The target is a START-like domain-containing protein from Spirosomataceae.

Target sequence: MTKHKFVTEFPFKTSPKVLFNYINSAGGLQQWFANHVSIDSDQNYIFEWDETLHKATHVSRPGKSARFDFLDADEGNSLEFKLILGELDGSTYLRISDTSDNDDDDELQDLWEGLISDLKDIVGG

Starting nanobody, numbered sequentially along the chain: QVQLVESGGGSVQAGGSLRLSCAASGYTRFIFLMGWFRQAPGKEREGVAALSPYSGTTYYADSVKGRFTVSLDNAKNTVYLQMNSLKPEDTALYYCAAKSVYDVLRYSGSSFNYWGQGTQVTVSA

All structures and outcomes here are a model's predictions, and none has been checked by experiment.

## Positions 32 and 108

The binder's F32, in CDR1, lies against target helix residues E107, D110 and L111, while S108, in CDR3, meets target N102. How does F32W+S108Y compare with the starting design, the running best for now?

It ranks worse. The model cannot place this mutant reliably, so contacts offer no explanation.

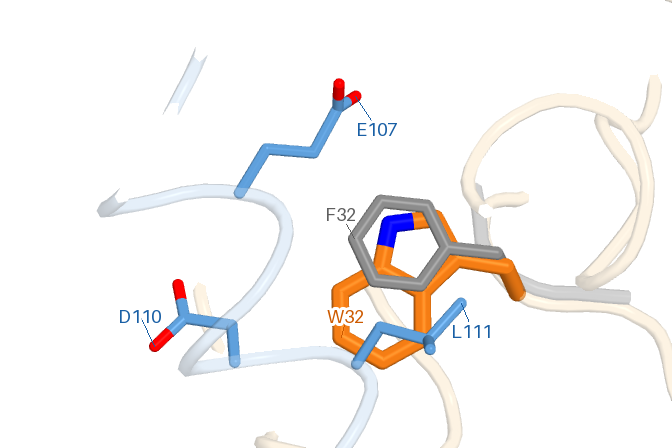
F32W beside target E107, D110 and L111, with the old side chain gray, the new one orange and target residues blue. Only one of the repeated predictions is pictured each time, with dashes for its possible hydrogen bonds; the discussion ignores those that don't recur across predictions.

## Positions 32 and 104

V104, in CDR3, shares target E107 and L111 with F32, and its backbone hydrogen-bonds to target N102. What happens with F32Y+V104Y?

Predicted binding is greatly reduced, and the pose is uncertain. A tyrosine may be too large for valine's place against the helix.

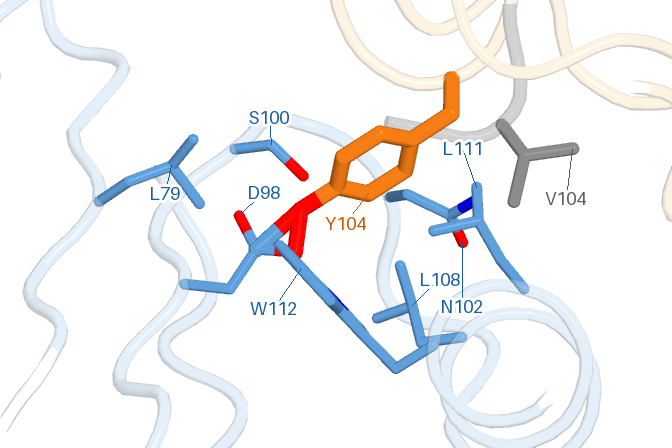
V104Y among target N102, L108, L111 and W112.

## Positions 32 and 106

R106, in CDR3, forms a salt bridge with target D74 and hydrogen-bonds to the target backbone at A73 and D101. What does F32Y+R106M do?

It ranks better and becomes the running best. Y32 keeps the ring's packing and adds a hydrogen bond to target D110. M106 trades the salt bridge for packing against target F70 and N77, retaining the D101 bond. Either mutation could help, and the result points to V104Y as the previous mutant's problem.

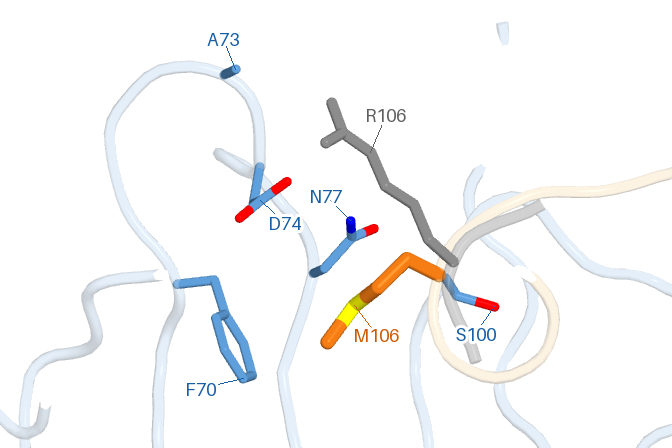
R106M near target F70, A73, D74 and N77.

## Positions 101, 104 and 105

In CDR3, V101 touches target W49 and L111, V104 touches target E107 and L111, and L105 nestles among target F33, W49, L111 and W112. How does V101I+V104F+L105D fare?

By the model, it is far less likely to bind, and no reliable pose emerges. Burying aspartate's charge in a hydrophobic pocket is probably costly, though the two enlarged side chains may contribute.

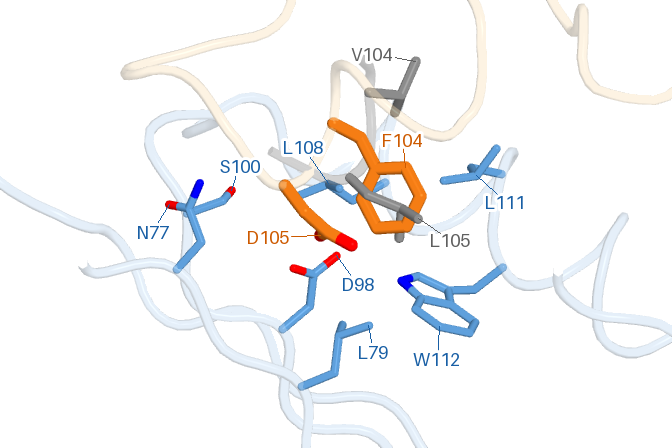
L105D and V104F, overlaid on the earlier design's pose, near target L108, L111 and W112.

## Positions 107 and 109

Y107, in CDR3, hydrogen-bonds to target D74 and, through its backbone, to target N102. Nearby G109 grazes target E107. What follows from Y107L+G109V?

Predicted affinity is much lower. V109 reaches target D104, but L107 loses both bonds and only brushes target N102. The loop may need the tyrosine, glycine's flexibility, or both.

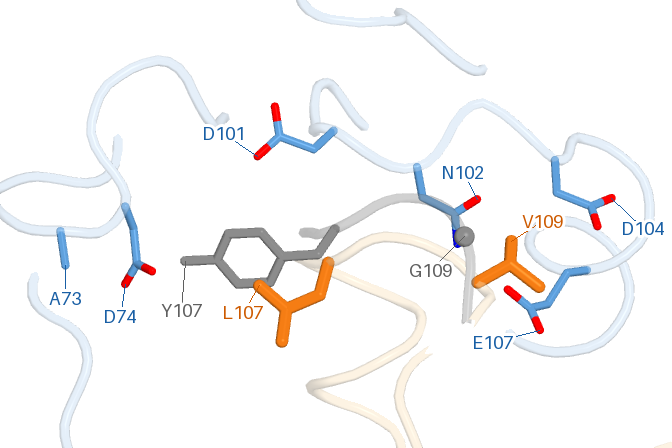
Y107L and G109V near target D74, N102, D104 and E107.

## Positions 30, 54 and 103

F30, in CDR1, covers target F33, A34, N35, W49 and L115. Y54, in CDR2, rests on target G114, and D103, in CDR3, has no lasting partner. Where does F30M+Y54Q+D103S rank?

It ranks better and is carried forward. M30 keeps most of the packing, Q54 hydrogen-bonds to target D118, and binder R29 gains bonds to the target backbone. S103 hardly touches target D50, but removing a negative charge near this acidic surface may also help.

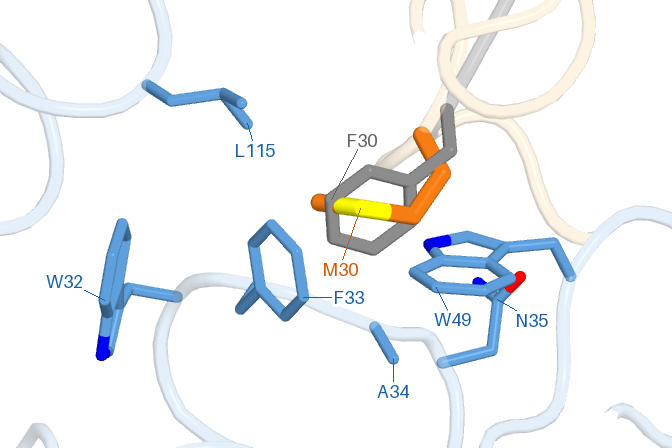
F30M against target F33, A34, N35, W49 and L115.

## Positions 52 and 102

S52, in CDR2, just reaches target D110. Y102, in CDR3, leans on target W49 and H54 and hydrogen-bonds to target D74. What is the effect of S52N+Y102V?

Predicted binding improves, making this the running best. N52 hydrogen-bonds to both the side chain and backbone of target D110, which binder Y59 now also engages. V102 packs against target W49, D50 and H54. The richer network at D110 may outweigh several lost CDR3 hydrogen bonds.

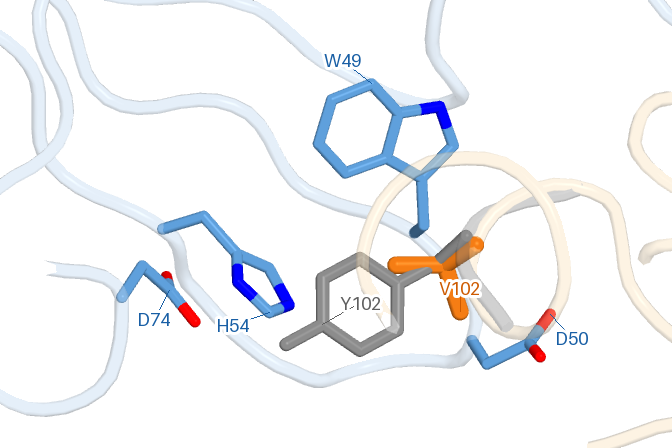
Y102V beside target W49, D50, H54 and D74.

## Positions 54 and 106

Q54 hydrogen-bonds to target D118, and M106 lies against target F70, D74 and N77. What comes of Q54V+M106S?

The mutant ranks far worse. Valine cannot hydrogen-bond through its side chain and retains only target G114, while serine makes just glancing contacts. Both positions probably need more reach.

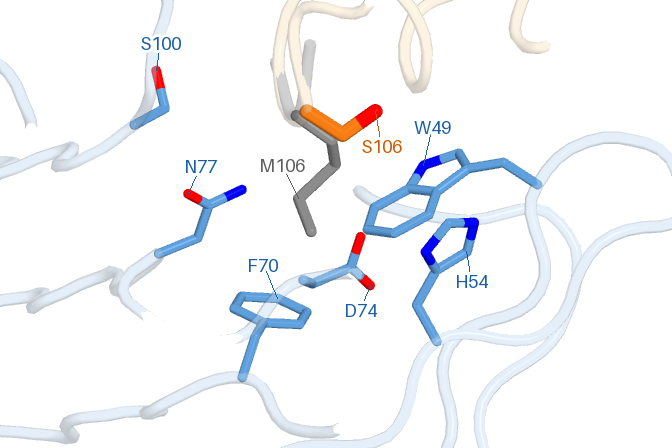
M106S near target F70, D74 and N77.

## Positions 55 and 108

S55, in CDR2, hydrogen-bonds to target D110, and S108 touches target D101. How does the model judge S55A+S108W?

Predicted affinity is higher, and both mutations join the running best. A55 gives up the bond and settles against target E113. W108 only skims target T52 and H54, while binder Y107 now packs against target D101 and N102. These small shifts do not clearly explain the gain.

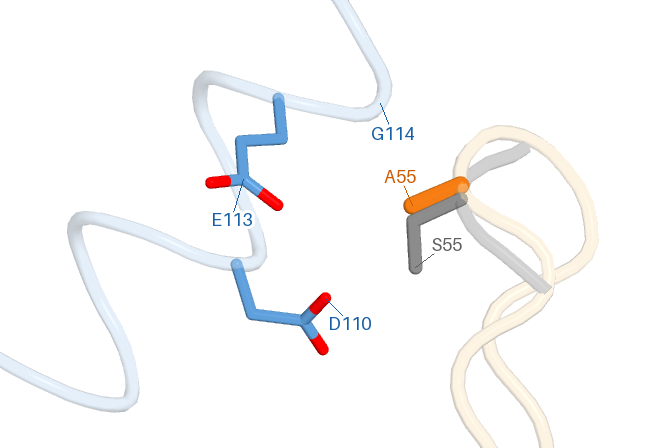
S55A beside target D110, E113 and G114.

## Positions 59, 102 and 107

Y59, in CDR2, hydrogen-bonds to target D110, V102 contacts target W49 and H54, and Y107 lies on target D101 and N102. What does Y59N+V102S+Y107N bring?

Predicted binding is reduced. S102 gains a hydrogen bond to target D50 but leaves target H54, and neither asparagine holds a contact. They are probably too short to replace the tyrosines.

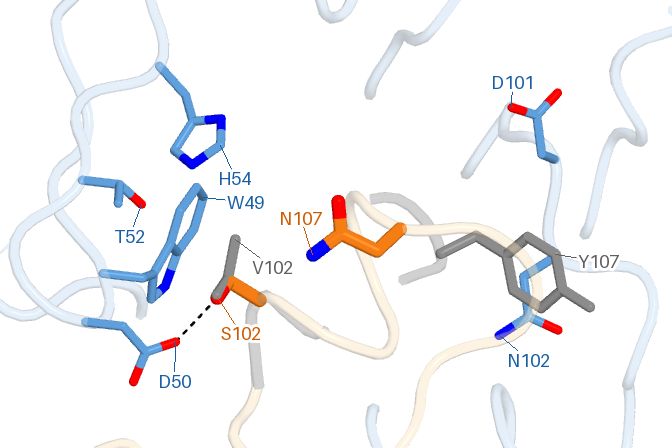
V102S and Y107N near target W49, D50, H54, D101 and N102.

## Positions 30 and 101

M30 spans target F33, A34, N35, W49 and L115, and V101 touches target L111 and L115. What happens with M30N+V101T?

This mutant is less likely to bind, by the model. N30 hydrogen-bonds to target N35 but leaves F33 and A34, and both new residues lose target L115. Polar groups seem a poor exchange for hydrophobic packing here.

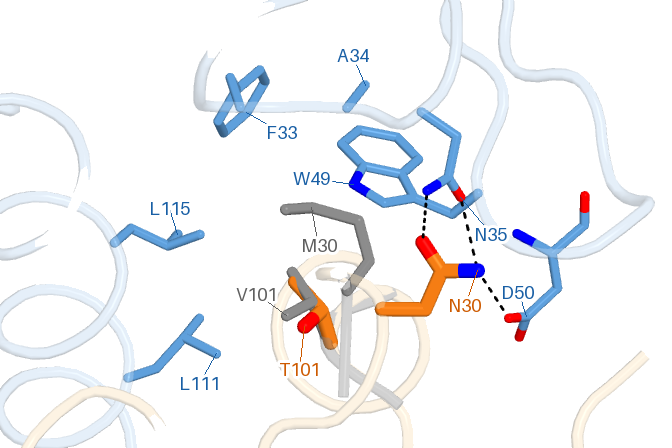
M30N and V101T among target F33, N35, W49, L111 and L115.

## Positions 29, 101 and 102

R29, in CDR1, hydrogen-bonds to the target backbone at Q30, Q31, A34 and N35. V101 rests on target L111 and L115, and V102 on target W49 and H54. How does R29Q+V101F+V102I compare?

It ranks far worse. I102 keeps valine's partners and F101 adds target W49, but Q29 merely brushes target N35. Losing arginine's bonds is a likely cost, and the ring at 101 may crowd the interface.

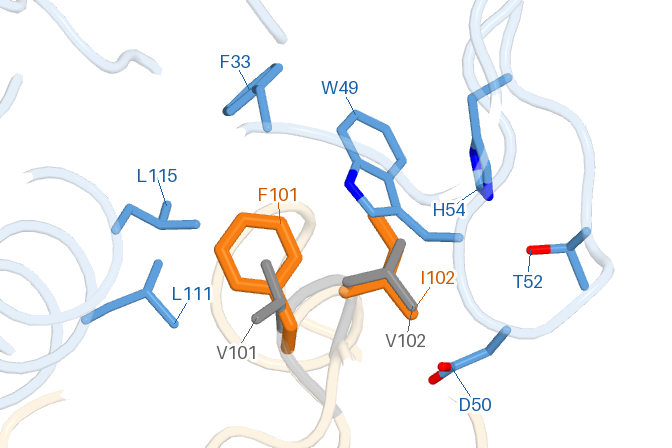
V101F and V102I near target W49, H54, L111 and L115.

## Positions 30, 101 and 102

M30 and V101 share target L115, while M30 and V102 share target W49. What results from M30F+V101L+V102Y, which restores two starting residues?

Predicted affinity falls sharply. F30 adds target W32, L101 adds target W49, and Y102 swaps target H54 for D50, while binder R29 loses most of its backbone partners. Three larger side chains around target W49 may displace CDR1.

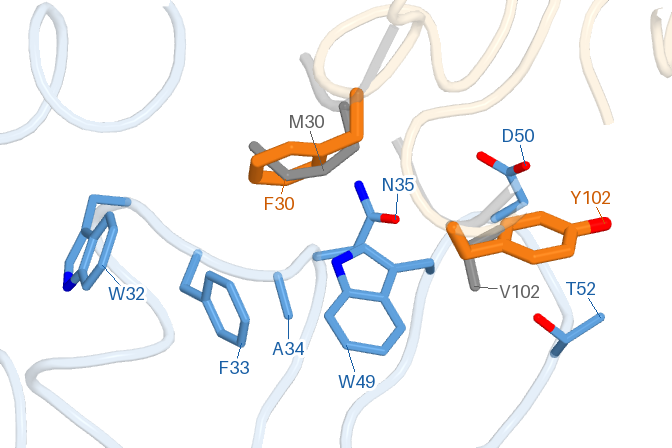
M30F and V102Y around target W32, F33, N35, W49 and D50.

## Positions 100 and 107

S100, in CDR3, hydrogen-bonds to target D50, and Y107 covers target D101 and N102. What does S100K+Y107V do?

Predicted binding is much reduced, with no dependable pose to inspect. Lysine may not fit despite its complementary charge, or the tyrosine may again be missed.

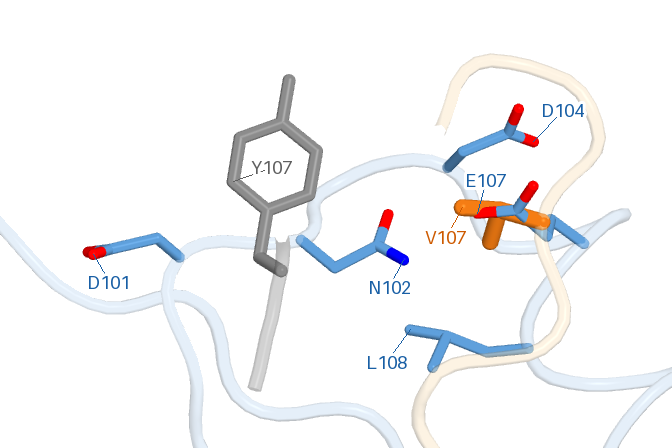
Y107V, overlaid on the earlier design's pose, near target D101 and N102.

## Positions 32 and 54

Y32 hydrogen-bonds to target D110, and Q54 to target D118. Where does Y32F+Q54V land?

It ranks far worse. F32 still packs against target E107, D110 and L111, and V54 against target G114, but both bonds disappear. This suggests that the helix's aspartates favor hydrogen-bond donors over packing alone.

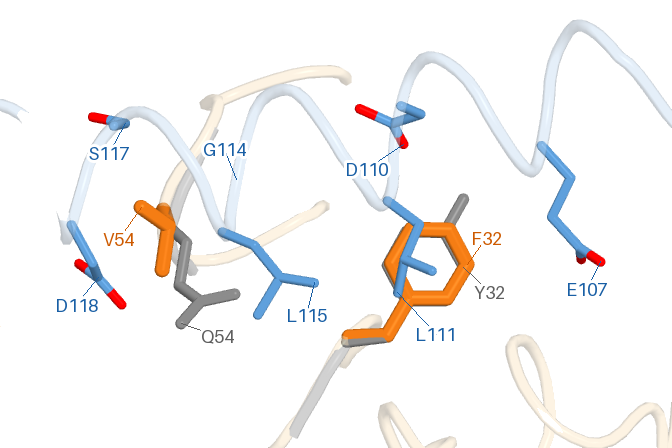
Y32F and Q54V along target E107, D110, L111, G114 and D118.

## Positions 32 and 108 again

Y32 sits on target E107, D110 and L111, and W108 lightly touches target T52 and H54. How does Y32W+W108S fare?

The model finds it much less likely to bind. S108 returns to target D101. W32 keeps its packing partners but loses the bond to target D110, and binder N52 lets go of D110 entirely. The larger ring may disrupt that network, although removing W108 could also matter.

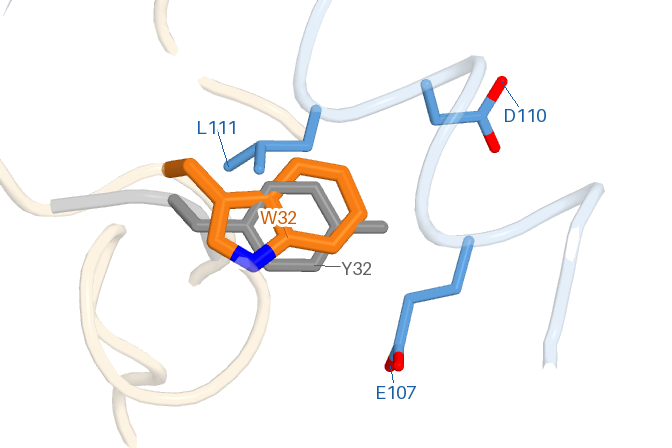
Y32W against target E107, D110 and L111.

## Positions 27 and 102

Y27, in CDR1, grazes target N35 and D50, while V102 contacts target W49 and H54. What changes with Y27S+V102I?

Predicted binding is essentially unchanged, so the running best stands. S27 still skims target N35, and I102 adds target D50 to valine's partners. Position 27 appears peripheral, and 102 seems to tolerate isoleucine.

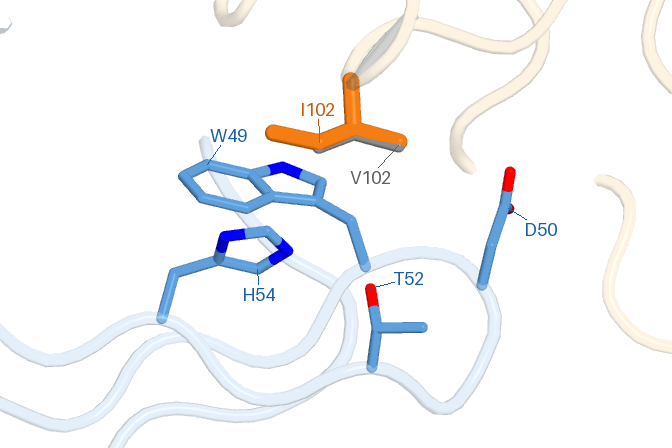
V102I beside target W49, D50, T52 and H54.

## What this target favors

The best design carries F30M+F32Y+S52N+Y54Q+S55A+Y102V+D103S+R106M+S108W. It ranks far better than the start, and its predicted interface is confident.

Final sequence: QVQLVESGGGSVQAGGSLRLSCAASGYTRMIYLMGWFRQAPGKEREGVAALNPQAGTTYYADSVKGRFTVSLDNAKNTVYLQMNSLKPEDTALYYCAAKSVVSVLMYWGSSFNYWGQGTQVTVSA

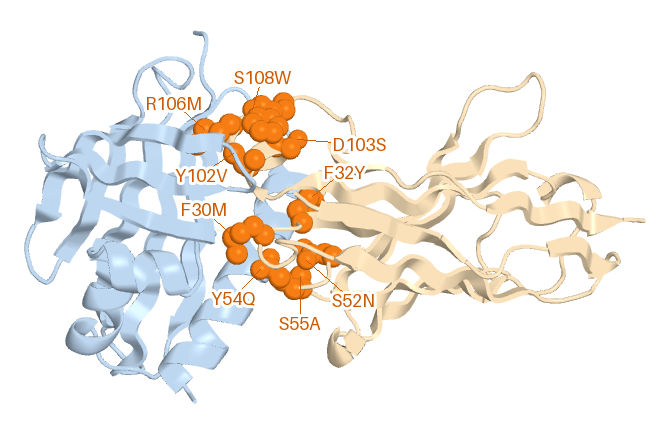
The whole final complex, with the target pale blue, the binder pale orange and side chains that differ from the start as orange spheres.

Because mutations came in groups, each position's role is inferred. The predictions favor a closely fitted hydrophobic core: binder M30, V101, V104 and L105 over target F33, W49, L111, W112 and L115. Beside it, they favor valine or isoleucine at binder position 102 and methionine at 106, reaching target F70.

Around that core, they favor hydrogen-bond donors. Binder Y32, N52, T57 and Y59 converge on target D110, Q54 meets target D118, and S100 and Y114 meet target D50. Binder K99 pairs with target E107, R29 holds the target backbone, and Y107 covers target D101 and N102.

By the model, the things to avoid are polar or charged residues in the core, larger side chains at binder positions 101 and 104, tryptophan at 32, valine at 54, and shorter replacements for R29, Y59, M106 or Y107.